# Reshaping a minibinder for a Flavobacterium lipid-binding hydrolase

The target is a lipid-binding hydrolase from Flavobacterium, possibly one domain of it.

Target sequence: MREIYFFMKKYYYLIITAFLLISCTEDVKFNTPAFQGLKNNVFWRAQNYTAYTKTNGDLIIEGGLGVDAVSLKLPSPTPKTYILGVDNLTTASYLNRFTADTPEFATGTNKGSGQIVITEFNAEKMTISGTFRFNAPNTDDKDLENPSVTFTEGVFYKIPYTPTANF

Starting binder: NSSDSDKFLDEELLEELLAVLKRKGASDEDIKKVEEAAKKNTREAIREVIEVAKKVLKESKGDSEEDEKDRDFLTFVINFLKFQLRQ

The predicted pose of the binder on its target:
């Protein structure tokens, strides 16, 4: 009886410890999930992230840091390279509400450049990972003070996704 | 392995990296470097992992879908670790 008591108590402490560790592992310092890169050569790491597919099959991967966000749109979650700046099916955008102008930057047909690469699409774990880099012009072509934004060395890692988004 | 939260390479990522390095013909010495560096988990050791990944990426040839996937994964790891070291 005493050995069973110690054994059960030992497992009880392990379960409590596991729950505490699970709570601690939600911190972004665990590097998972990650959505990050260099914004104009300065460290940028999203604190909020989401991924979902629309009923038309479009995949949206988005990372936000307070008042700004990066949004990646792809026609498919298929692991491959998707080229930016050549159409409106694959796009990258950045919105910054930090200034009163709230500038928005986006790639599109003959606008900007770069790529998004899906390295892993895991339907069983419902996660998506890959890389990105882009240069995107300001959608307001009259804003000469903020003409473009550049993201380099971008990665997203194990971003949880929802397979279909309601309208 | 409750300490994955403070490792630059979690177990899943390390396993995939080692598999790709072996598939791309990395030397036994380079494989051991990566394994030991993941255990040390120091910034200096992780810089060595980045250099091994860069070397294997640079030497990677072939135009198959699998070769492109392997190069894409190595690029992902390089970018991921470089960011962690800059923090």

All structures and binding effects here are computed rather than measured, and may be mistaken.

## 1. F76→N

What happens when F76, in the binder's helix 4, becomes asparagine?

Prediction: Binding weakens greatly. F76 lies against the target's strand residues G130, T131, V155 and Y157, whereas the variant cannot be placed reliably. A small polar amide probably cannot replace the ring's broad hydrophobic surface.

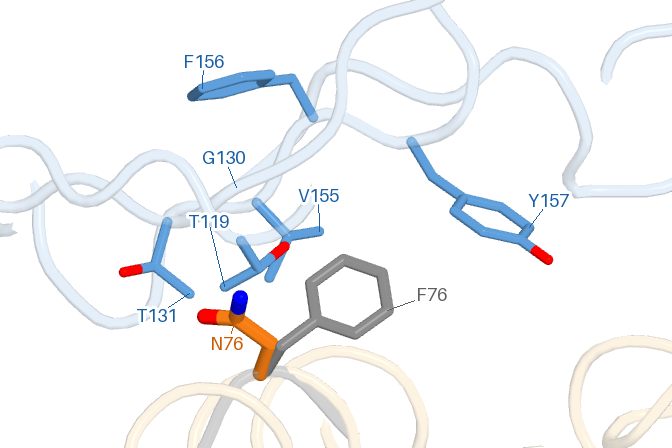
F76→N overlaid on the earlier pose, with the old side chain gray, the new one orange and target residues, including V155 and Y157, blue. These views use one predicted model apiece and draw its polar contacts as dashes; the text goes by what most predictions agree on, which may be fewer bonds.

## 2. Q84→L

How does leucine fare in place of Q84, also in helix 4?

Prediction: Binding is much weaker. Q84 touches and hydrogen-bonds to the target's N31. Leucine's side chain cannot make that bond, which may be why the variant has no dependable docking position.

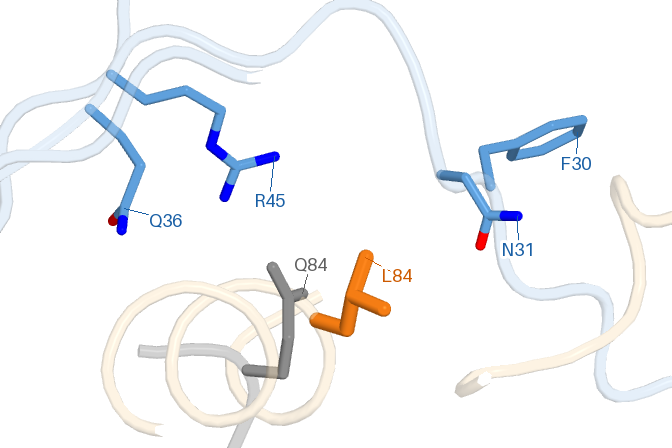
Q84→L beside target F30, N31, Q36 and R45.

## 3. L13→F

What if L13, in helix 1, becomes aromatic?

Prediction: The mutation weakens binding. L13 rests against the target's Y157, and with phenylalanine the binder's placement becomes uncertain. The larger, stiffer ring may fit less well.

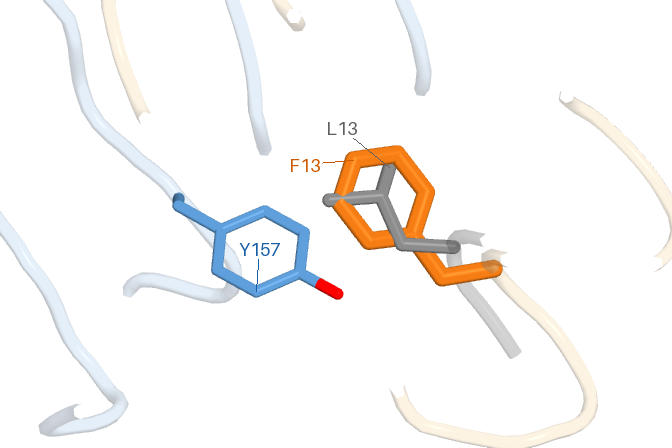
L13→F beside target Y157.

## 4. F76→W

What does a larger ring do at binder position 76?

Prediction: It weakens binding sharply. Phenylalanine's fit against target G130, T131, V155 and Y157 gives way to an unresolved binding mode. Since asparagine also loses, this patch seems to need a particular size as well as hydrophobicity.

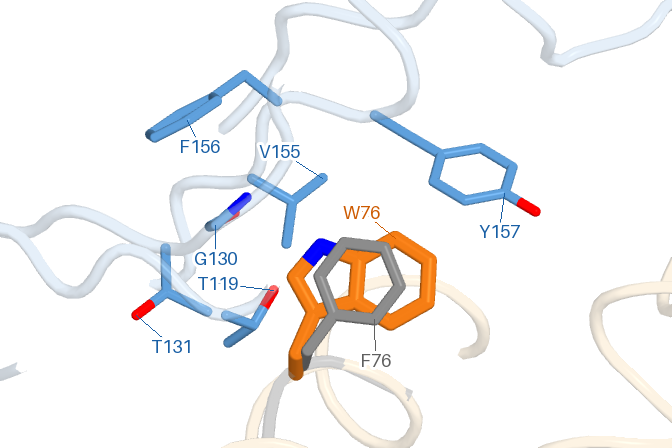
F76→W overlaid on the earlier pose, near target G130, T131, V155 and Y157.

## 5. E44→Q

Does removing the charge of E44, in helix 3, matter?

Prediction: The mutation strengthens binding and is carried forward in the parent sequence, the best design so far. Neither side chain keeps a consistent contact with the target, so the contacts do not explain the gain.

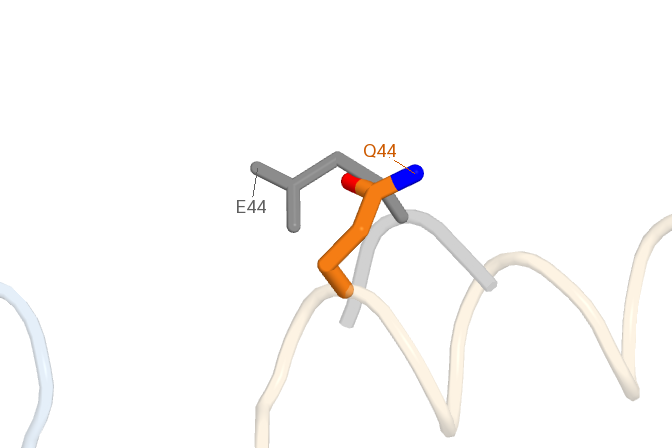
E44→Q, with no target residue near enough to draw.

## 6. I46→V

What comes of trimming one carbon from I46, in the same helix?

Prediction: Binding is about the same, and I46 stays. Both side chains touch the target's loop residue V28, which apparently accepts either branched hydrophobe.

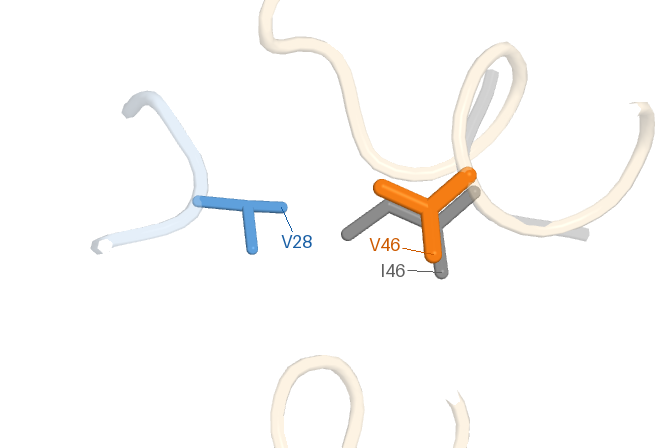
I46→V beside target V28.

## 7. F83→I

How does isoleucine compare with F83 in helix 4?

Prediction: It weakens binding. F83 spans the target's Q36, G37, F43, W44 and R45, while isoleucine reaches only Q36, G37 and F43. It may give up contact without offering anything in return, and its β-branched shape is less suited to a helix.

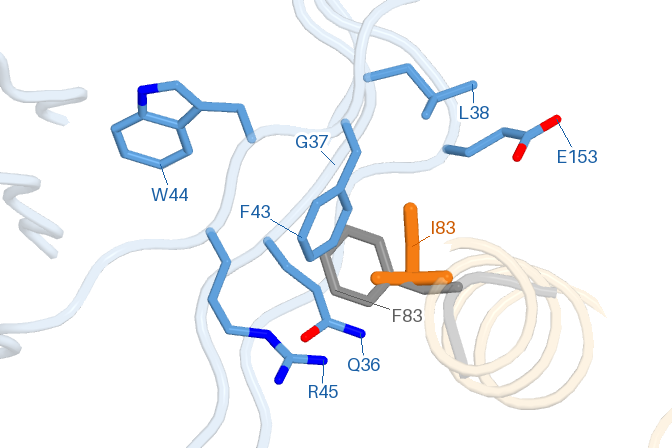
F83→I near target Q36, G37, F43, W44 and R45.

## 8. E12→K

What follows from reversing the charge of E12 in helix 1?

Prediction: Binding weakens greatly. E12 forms salt bridges with the target's K125 and K158, despite lying near its acidic E120. The variant has no trustworthy pose, plausibly because attraction to those lysines turns into repulsion.

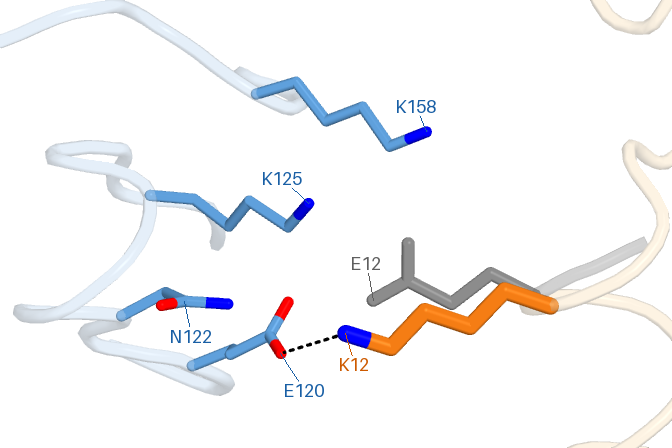
E12→K among target E120, N122, K125 and K158.

## 9. E16→K

And the same reversal at E16, one helical turn along?

Prediction: This strengthens binding, and K16 joins Q44 in the parent sequence. E16 has no lasting target partner, but lysine forms a salt bridge with the target's E120, the likely source of the gain. Nearby positions can thus prefer opposite charges, depending on what each reaches.

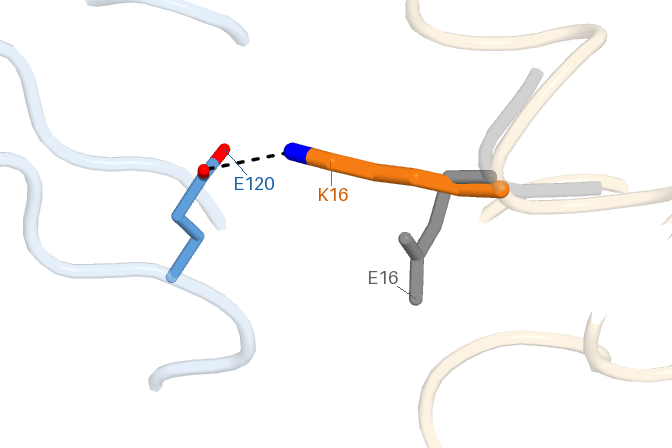
E16→K beside target E120.

## 10. L13→F

With K16 in the binder, how does phenylalanine do at position 13?

Prediction: Binding is far weaker. Here leucine only grazes the target's Y157, while phenylalanine sits against it. The contacts do not account for the loss, a reminder that added contact need not be favorable.

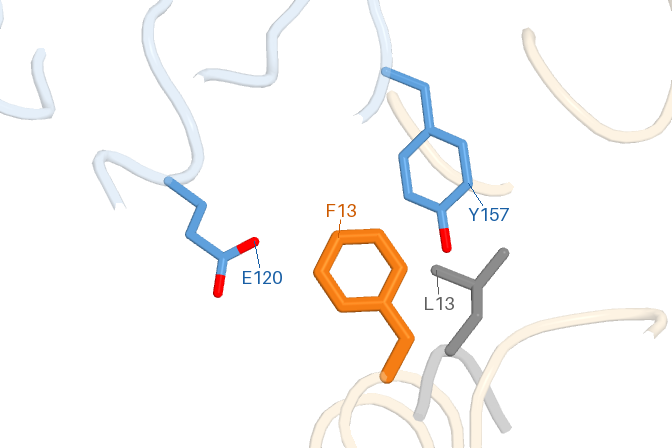
L13→F near target E120 and Y157.

## 11. F76→N

What does asparagine at 76 do in a binder carrying Q44 and K16?

Prediction: Again it weakens binding severely. The ring covering target G130, T131, V155 and Y157 is gone, and no reliable arrangement emerges. The gains elsewhere apparently cannot substitute for it.

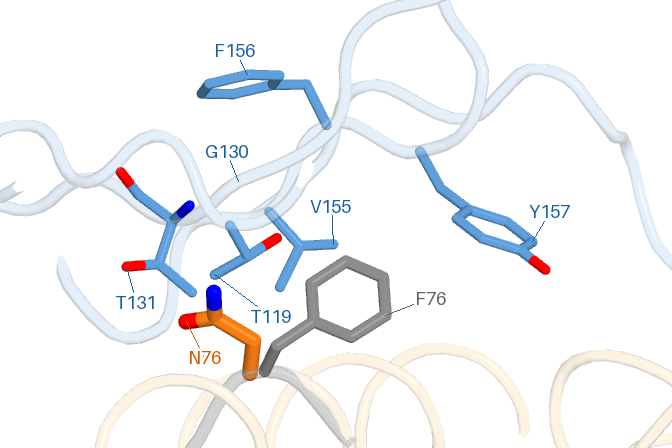
F76→N overlaid on the earlier pose, near target G130, T131, V155 and Y157.

## 12. F83→A

What if the binder's F83 shrinks to alanine?

Prediction: Binding strengthens, and A83 enters the parent sequence. Alanine still touches the target's Q36 and F43 but gives up G37, W44 and R45. Meanwhile, binder Q87 gains hydrogen bonds to target N31 and R45, and binder D10 takes over from binder F8 against target F30.

Unlike isoleucine, alanine may free enough room for its neighbors to settle differently, and it also favors helices. A residue with many contacts is not necessarily the best occupant of its site.

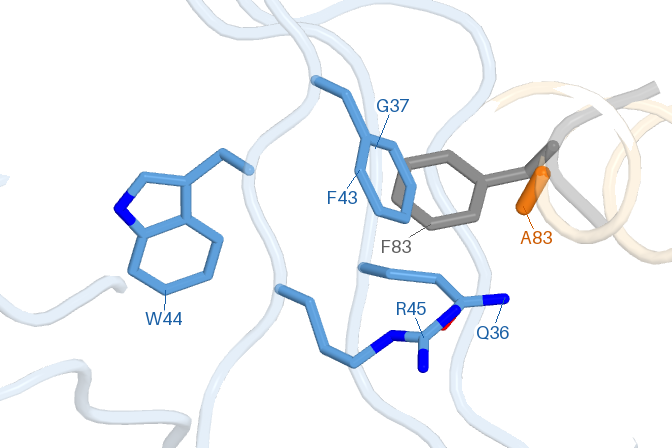
F83→A near target Q36, G37, F43, W44 and R45.

## 13. L13→K

How does lysine fare at binder position 13?

Prediction: It weakens binding greatly. Leucine leans on the target's Y157 in this parent sequence, while the variant's placement is uncertain. Together with the phenylalanine results, this suggests a site for a medium-sized, nonpolar side chain.

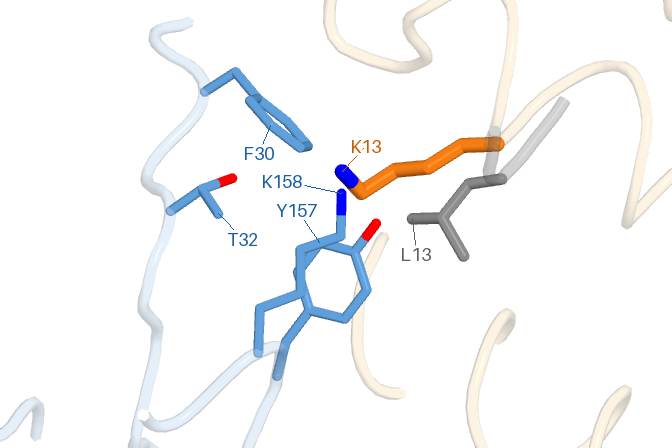
L13→K overlaid on the earlier pose, near target F30, T32, Y157 and K158.

## 14. T75→N

What is the effect of asparagine in place of T75 in helix 4?

Prediction: Binding hardly changes, so T75 remains. Either residue only brushes the target's T131. Binder Q84 gains a hydrogen bond to the backbone of target K29, without evident benefit.

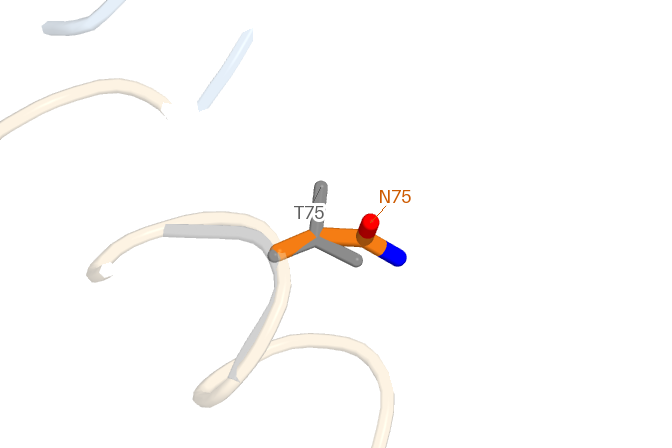
T75→N, with no target residue near enough to draw.

## 15. Q87→W

What if the binder's terminal loop residue, Q87, becomes tryptophan?

Prediction: Binding holds about level, and Q87 is kept. Tryptophan loses the hydrogen bonds to target N31 and R45 but lies against N31, F43 and R45. Its broad surface may offset the missing bonds.

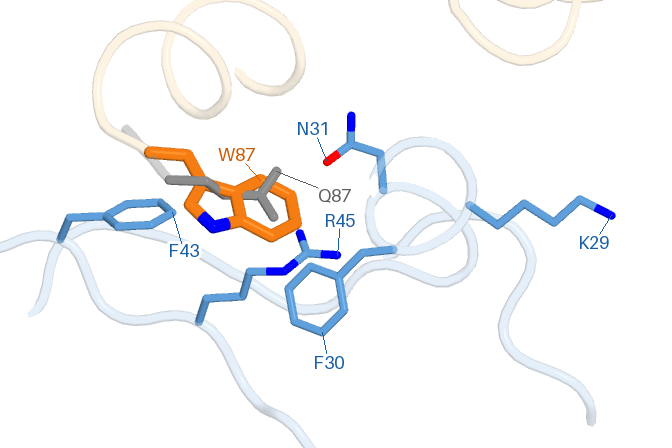
Q87→W near target N31, F43 and R45.

## 16. R86→L

Does it matter if R86, in helix 4, becomes leucine?

Prediction: Binding is essentially unchanged, and R86 stays. Arginine touches the target's L38 and F43, leucine only F43. The position seems to contribute through packing more than charge.

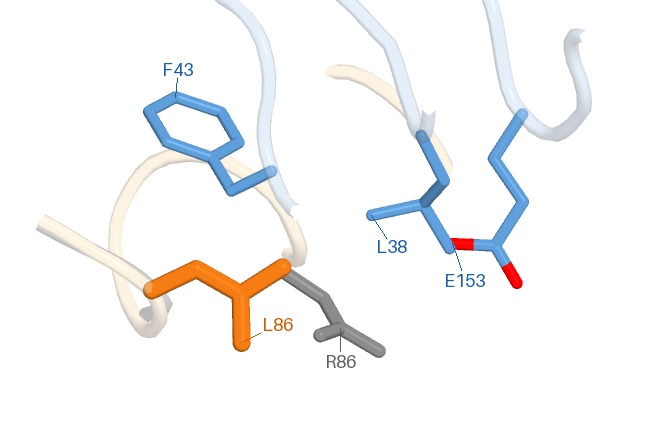
R86→L near target L38, F43 and E153.

## 17. F80→L

What happens when leucine replaces F80, also in helix 4?

Prediction: Binding is much the same, and the parent sequence keeps F80. Both residues contact the target's F30, V155 and Y157, so an aromatic ring appears optional here. Binder F76 also reaches target S129, and binder N79 hydrogen-bonds to the backbone of target G154, with no net gain.

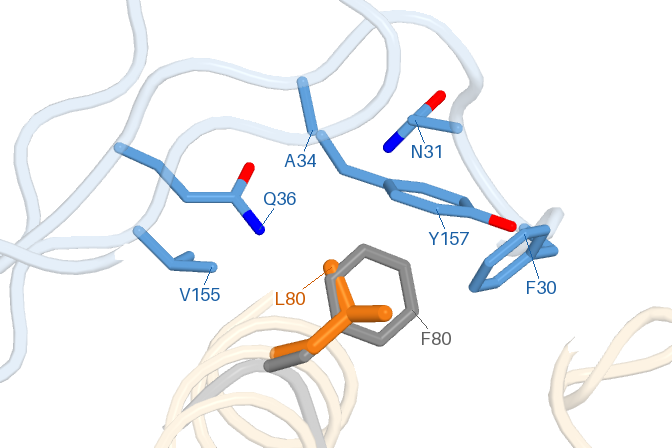
F80→L near target F30, V155 and Y157.

## What the predictions favor

The best design is E44→Q + E16→K + F83→A. It is predicted to bind far more strongly than the starting binder, and its interface is modelled with confidence.

Final sequence: NSSDSDKFLDEELLEKLLAVLKRKGASDEDIKKVEEAAKKNTRQAIREVIEVAKKVLKESKGDSEEDEKDRDFLTFVINFLKAQLRQ

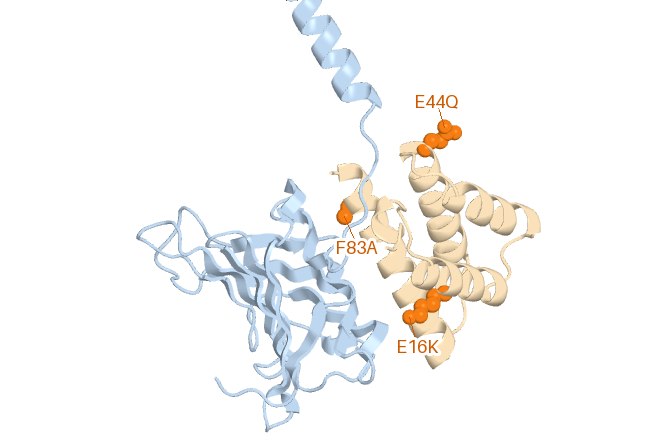
The final complex, with the target pale blue, the binder pale orange and the side chains of K16, Q44 and A83 as orange spheres.

The predictions favor a binder that lays helix 4 across the target's strands around V155 and Y157. Binder position 76 prefers phenylalanine to both the smaller polar and the larger aromatic alternative, while 80 accepts phenylalanine or leucine. From helix 1, position 13 meets the same target tyrosine and prefers leucine to a ring or a positive charge.

Around this hydrophobic center, the favored binder matches charges locally, with glutamate at 12 for the target's K158 and lysine at 16 for its E120. It keeps glutamine over leucine at 84, and has glutamine at 44 for reasons the contacts leave open. Positions 46, 75, 86 and 87 each tolerate the one substitution tried. At 83, facing the target's Q36 and F43, the predictions discourage isoleucine and phenylalanine and favor a small alanine, which may let the binder's end reach the target's N31 and R45.